A nanobody against a PqqD family protein

A glutamine on one helix of the target, a PqqD family protein, was the landmark of this site, with the first binding loop of a 126-residue nanobody both packed against it and hydrogen-bonded to it. All structures and binding outcomes described here were computed, not measured. Numbering is sequential along each chain and follows no antibody scheme.

The target sequence: MLNITSKIIRNSDKFLSSSLGNEIVMMNTTNGTYIGLNEVSSNIWNYLENERTVGEIIDLLLNDYDVSRENCEPQTVECLEKMEKQGIIVVL

The starting nanobody: EVQLQASGGGLVQAGGSLRLSCAASGRTFNLGGMAWFRQAPGKEREFVTAIYSGGGSTSYTDSVKGRFTISRDNAKNTVYLEMNSLKPEDTAVYYCATDLMEILRRPPEEEDMDYWGQGTQVTVSS

Here is the predicted structure of the unmutated complex.
Amino acid sequence: MLNITSKIIRNSDKFLSSSLGNEIVMMNTTNGTYIGLNEVSSNIWNYLENERTVGEIIDLLLNDYDVSRENCEPQTVECLEKMEKQGIIVVL
Amino acid sequence: EVQLQASGGGLVQAGGSLRLSCAASGRTFNLGGMAWFRQAPGKEREFVTAIYSGGGSTSYTDSVKGRFTISRDNAKNTVYLEMNSLKPEDTAVYYCATDLMEILRRPPEEEDMDYWGQGTQVTVSS
């Protein structure tokens, strides 16, 4: 269960990634399936070049996008939970 | 929540055309790809086509390639499905679906979708 203080890192060993315009395309090296990250999810991945808390990710998104916290926070948490379920990120 | 509204279905003769629309509303900040699935009477829901948010790339199930075209208008958060050369086997309820991020397997699977529209009926008579 993610909260604002949860620490997030990439699970870089499981995926080969490449940029396609403003988006990232990933291949799962275990099963050969492809995953695409939309522009916003790609920015989250880029923020995770270094370890970040959920709160830091939200703050970065609020700085980079003209969006309210009320809309940003729940969608960011949902996105991160899906990323964790798919093995794209690891919660420490 | 994201809400999806599918429309544009109807009755058409074989060989005819229809254009379906899927409009997204609500929390649309981080929408991923959009996909169409269909369910014929007595059958499991199946993948039809998908369009990805970034590059406009698409995928189609084999039975519709060359006949169906998916497109989107990002300003309206709306996806269109142009269906041409319709066959009786295309008769189904057509559902649009979206995912919060483009974690879409190829082909996309039903389990990957986070939000679903209520569907629109397409009936193709012979």

That glutamine was Gln75, and the binder's Arg27, Phe29 and Asn30 gathered around it from CDR1. CDR2 touched target Glu23, while CDR3 reached from the strand at target Gly36 to the helix bearing Glu78 and Lys82. Each design was made from, and compared with, the best one so far, which I call the parent sequence.

The predicted outcome for the first mutation, arginine 27 to asparagine, was a gain in binding. Arginine had rested against target Pro74 and Gln75. The shorter asparagine gave up Pro74, packed against Asn71 and hydrogen-bonded to its backbone, while its own main chain bonded to Gln75. A compact amide seemed to suit this polar stretch of helix, and Asn27 was carried forward.

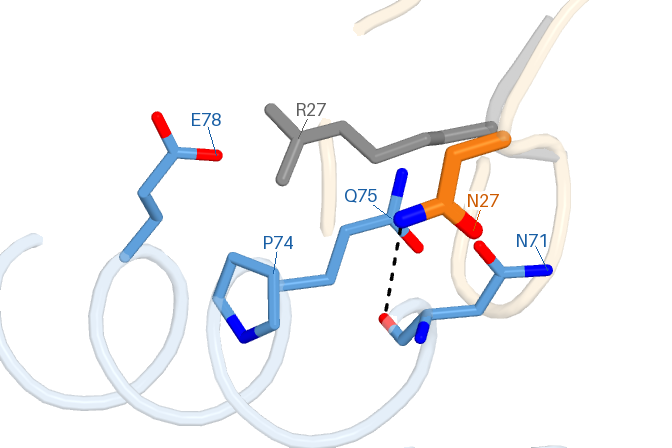
Arginine 27 to asparagine, with the old side chain gray, the new one orange, and target Asn71, Pro74, Gln75 and Glu78 blue. Each close-up shows one of several predicted models, with close polar atoms joined by dashes; only those that persist from model to model count as bonds in the text.

Changing isoleucine 103 to tyrosine in CDR3 gave a design expected to bind about as before. Both side chains lay against target Ile35, and tyrosine added a hydrogen bond to Gln86. Such a bond may only repay the cost of displacing water. Ile103 stayed.

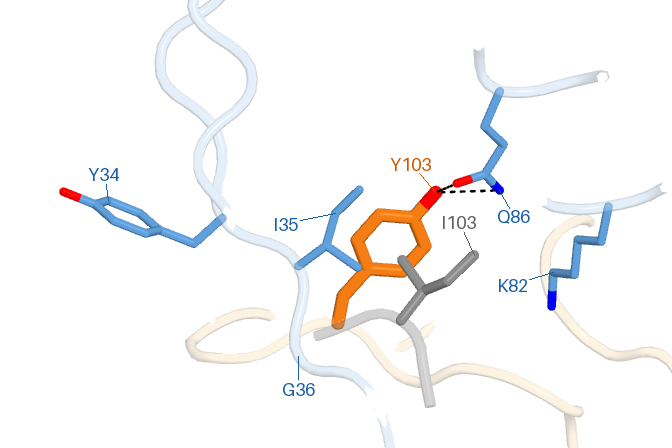
Isoleucine 103 to tyrosine, beside target Ile35, Lys82 and Gln86.

With asparagine 27 to lysine, predicted binding weakened sharply. The complex could not be modelled reliably, so the new contacts are unknown. A long, charged side chain probably could not reproduce the amide's close bond to the backbone of target Asn71.

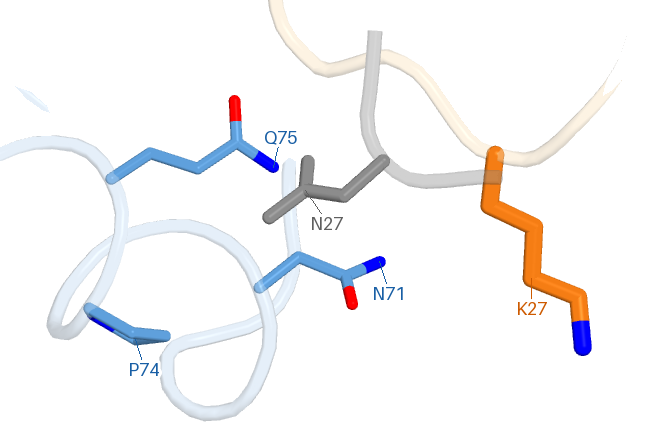
Asparagine 27 to lysine, with target Asn71, Pro74 and Gln75.

Computed against the parent sequence, glycine 32 to phenylalanine in CDR1 came out negative for binding. Glycine had only grazed target Asn38, and the mutant had no dependable placement. There may have been no room for a ring, or the loop may have needed glycine's flexibility.

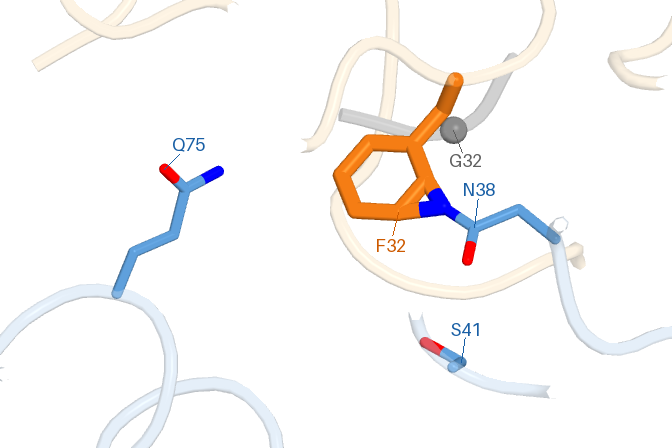
Glycine 32 to phenylalanine, near target Asn38, Ser41 and Gln75.

In silico, leucine 104 to phenylalanine in CDR3 looked like a downgrade. Leucine had packed against target Ile35 and Gly36, whereas the ring merely brushed that strand, and binder Met101 lost target Leu37. New contacts from binder Phe29 to target Leu61 and binder Ser53 to target Glu23 did not compensate. The rigid ring apparently fitted the strand less well.

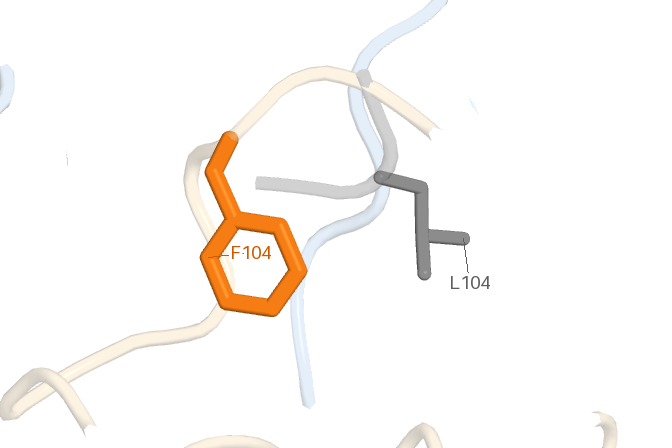
Leucine 104 to phenylalanine, with the old binder laid onto the new pose.

The modelling suggested that phenylalanine 29 to valine severely hindered recognition of the target. The ring had sat among target Val40, Tyr65, Val67 and Cys72, and without it no convincing arrangement emerged. Valine is also hydrophobic, but was presumably too short to span this patch.

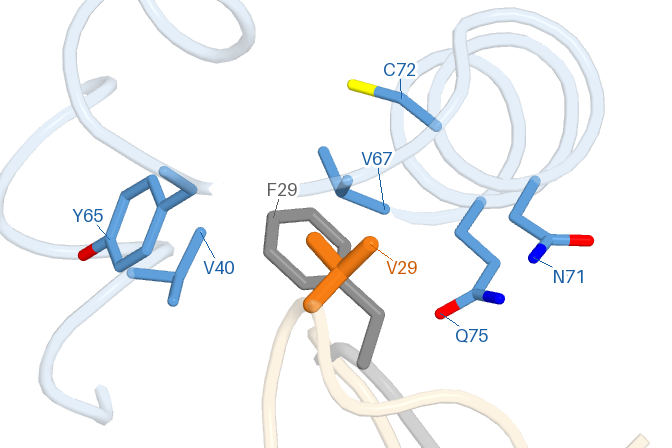
Phenylalanine 29 to valine, among target Val40, Tyr65, Val67 and Cys72.

For asparagine 27 to alanine, the predicted outcome was a loss. Alanine still touched target Asn71 and kept the main-chain bond to Gln75, but a methyl group cannot hydrogen-bond to the Asn71 backbone. Binder Phe29 and Asn30 also lost their backbone bonds to Gln75, and binder Asp114 its packing against target Lys82. The amide may therefore have helped seat the whole of CDR1.

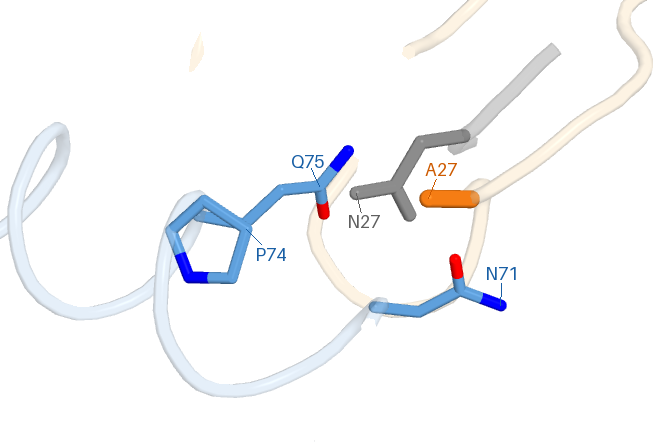
Asparagine 27 to alanine, with target Asn71, Pro74 and Gln75.

After mutation of asparagine 27 to threonine, the nanobody was expected to bind less readily. No trustworthy pose was available to explain it. Threonine is small and polar, but branched and shorter in reach, so the bond to target Asn71 may depend on geometry as much as on polarity.

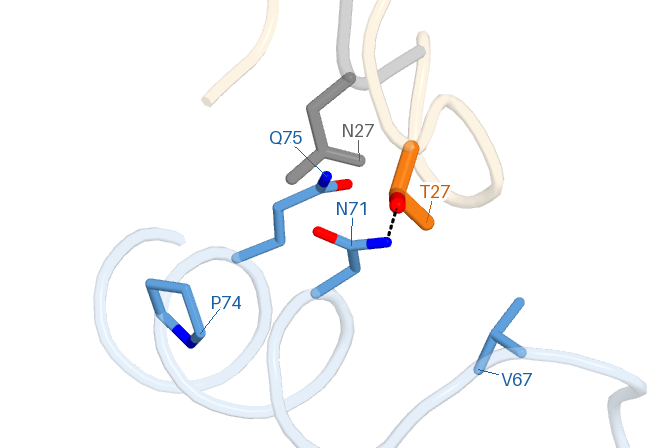
Asparagine 27 to threonine, with target Val67, Asn71, Pro74 and Gln75.

With methionine 101 to leucine in CDR3, modelled binding improved. Methionine had contacted target Leu37, Lys82, Met83 and Ile88, and leucine kept only Lys82 and Met83, so the contacts do not explain the gain. A less flexible hydrophobic side chain may simply have cost less to hold in place. Leu101 joined Asn27 in the parent sequence.

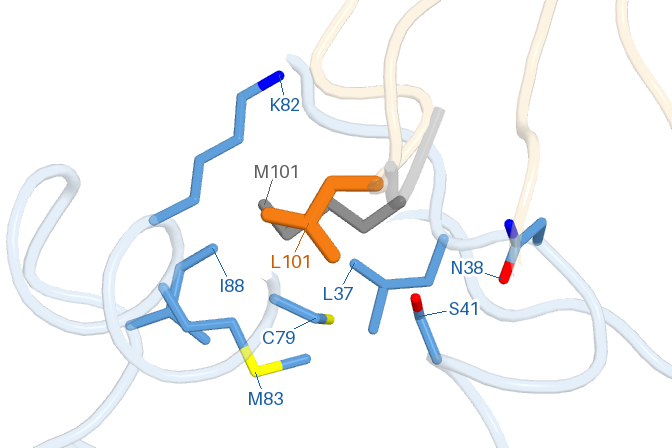
Methionine 101 to leucine, among target Leu37, Lys82, Met83 and Ile88.

The computed result for leucine 101 to arginine was strongly negative. Leucine's packing against target Lys82 and Met83 gave way to a complex too uncertain to read. A positive charge would likely be unwelcome in a mostly nonpolar spot beside a lysine.

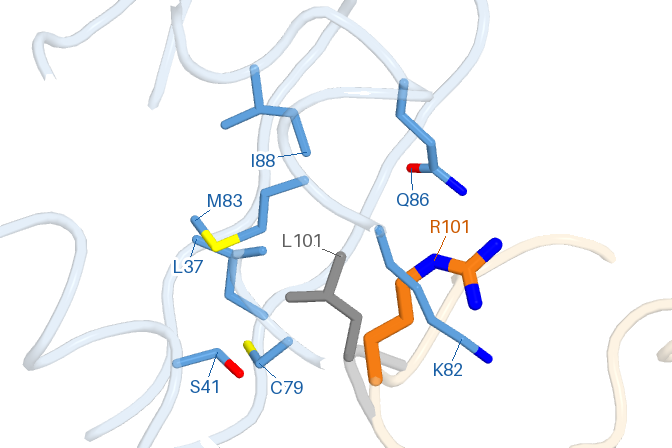
Leucine 101 to arginine, among target Leu37, Cys79, Lys82 and Met83.

Glycine 54 to serine in CDR2 looked like a wash in the calculation. Serine retained the backbone bond to target Glu23 and added packing and a side-chain hydrogen bond to it. Perhaps water served that carboxylate equally well. The parent sequence kept glycine.

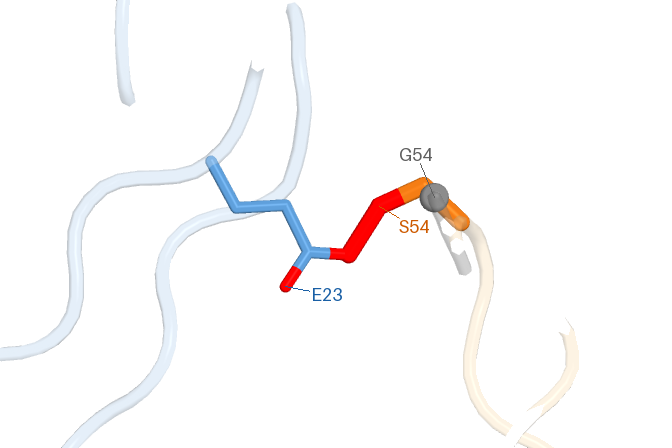
Glycine 54 to serine, beside target Glu23.

The next design combined asparagine 27 to aspartate, phenylalanine 29 to valine, asparagine 30 to serine and leucine 101 to methionine, and the model suggested that recognition suffered greatly. It gave no reliable pose. The mutations altered much of CDR1's footing, including Asn30, which had hydrogen-bonded to target Asn38 and Ser41. Binder Val29 and Met101 had each been the poorer choice in single comparisons, but Asp27 and Ser30 could not be judged separately.

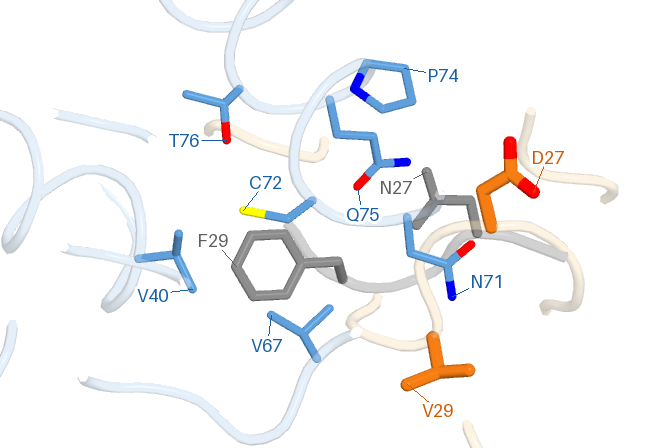
Phenylalanine 29 to valine and asparagine 27 to aspartate, laid onto the earlier design's pose near target Val40, Val67, Asn71 and Gln75.

Reverting asparagine 27 to arginine was predicted to be a large loss. Arginine returned to target Pro74 and kept the main-chain bond to Gln75, and binder Phe29 regained packing on Gln75, but the contacts with target Asn71 were gone. This again pointed to the Asn71 backbone bond as asparagine's advantage.

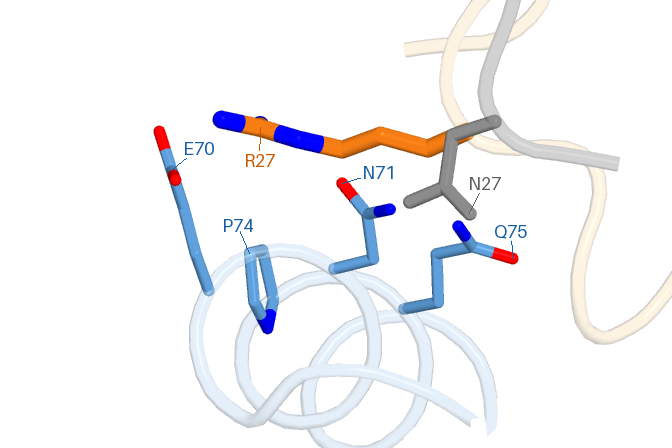
Asparagine 27 to arginine, with target Glu70, Asn71, Pro74 and Gln75.

Mutating phenylalanine 29 to leucine left a nanobody expected to bind less readily. Leucine held on to target Val40 and Tyr65 but not Val67 or Cys72, and binder Asn27 lost its bond to target Asn71. The penalty was milder than with valine, consistent with a patch that rewards broad hydrophobic coverage.

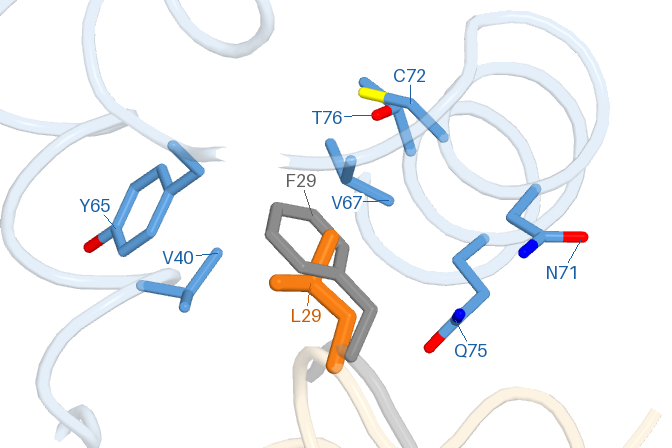
Phenylalanine 29 to leucine, among target Val40, Tyr65, Val67 and Cys72.

With asparagine 30 to leucine, glycine 54 to serine, glycine 55 to phenylalanine and methionine 113 to phenylalanine together, predicted binding improved greatly. Leu30 gave up side-chain hydrogen bonds to target Asn38 and Ser41, but extended its packing from Val40 to Ser41, Ile44, Gln75, Thr76 and Cys79, and its backbone bonded to Asn38 and Gln75. In CDR2, Gly55 had scarcely reached target Glu23, whereas Phe55 covered Leu20 and Val25 and made a backbone bond to Glu23. Ser54 now bonded to the backbone of target Leu37 instead of to Glu23.

In CDR3, residue 113 had no lasting target contact before or after, while Leu101 picked up target Leu37 and a backbone bond to Lys82. Burial of nonpolar surface by Leu30 and Phe55 is a plausible explanation, but neither was tested alone, and Ser54 by itself had been neutral. All four mutations were carried forward.

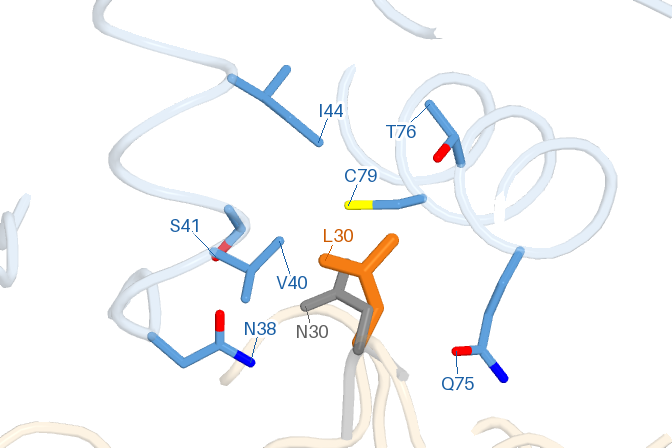
Asparagine 30 to leucine, among target Val40, Ser41, Ile44, Gln75, Thr76 and Cys79.

Computed against this parent sequence, glutamate 102 to aspartate was negative for binding. The residue kept its packing and backbone pairing with target Gly36, but binder Leu101 lost target Leu37 and its backbone bond to Lys82, and binder Leu104 lost target Ile35. Since the charge was unchanged, the shorter side chain may have shifted the shape of CDR3. Glu102 stayed.

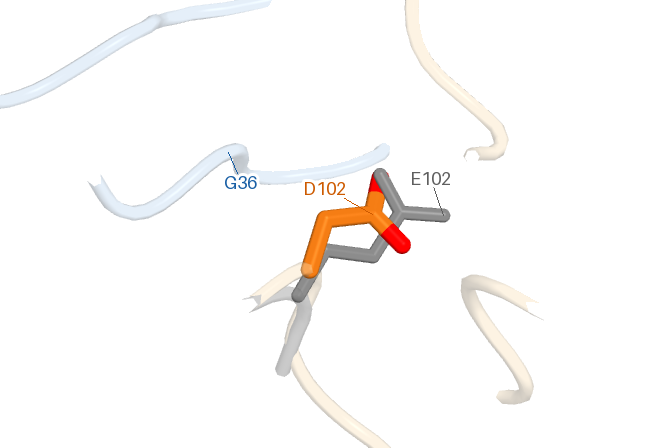
Glutamate 102 to aspartate, beside target Gly36.

The best design overall carried Asn27, Leu30, Ser54, Phe55, Leu101 and Phe113. It was predicted to bind far better than the starting nanobody, and its interface was modelled with confidence.

Its sequence: EVQLQASGGGLVQAGGSLRLSCAASGNTFLLGGMAWFRQAPGKEREFVTAIYSSFGSTSYTDSVKGRFTISRDNAKNTVYLEMNSLKPEDTAVYYCATDLLEILRRPPEEEDFDYWGQGTQVTVSS

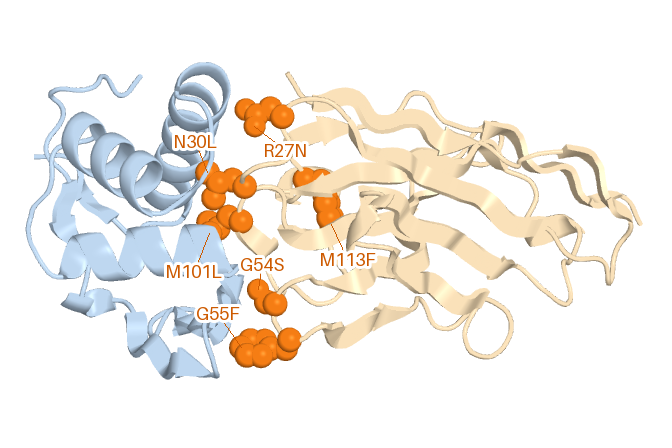
The whole final complex, with the target pale blue, the binder pale orange and the side chains that differ from the start as orange spheres.

The predictions favored a CDR1 whose backbone bonded to target Gln75 and Asn38, with asparagine at 27 to reach the backbone of target Asn71 and phenylalanine at 29 to cover the patch around target Val40 and Val67. In CDR3 they favored leucine at 101 against target Lys82 and Met83, and glutamate at 102 and leucine at 104 along the target strand from Tyr34 to Gly36. Binder Asp114 kept its salt bridge to target Lys82, and binder Tyr115 its hydrogen bond to target Glu78, though neither was varied. Leucine at 30 between the target's helices and phenylalanine at 55 over target Leu20 and Val25 were favored as part of a set with Ser54 and Phe113.

The predictions argued against long basic side chains, alanine or threonine at binder position 27, smaller hydrophobic residues at 29, phenylalanine at 32 or 104, arginine at 101 and aspartate at 102. Extra hydrogen bonds from 54 or 103 brought no predicted benefit on their own.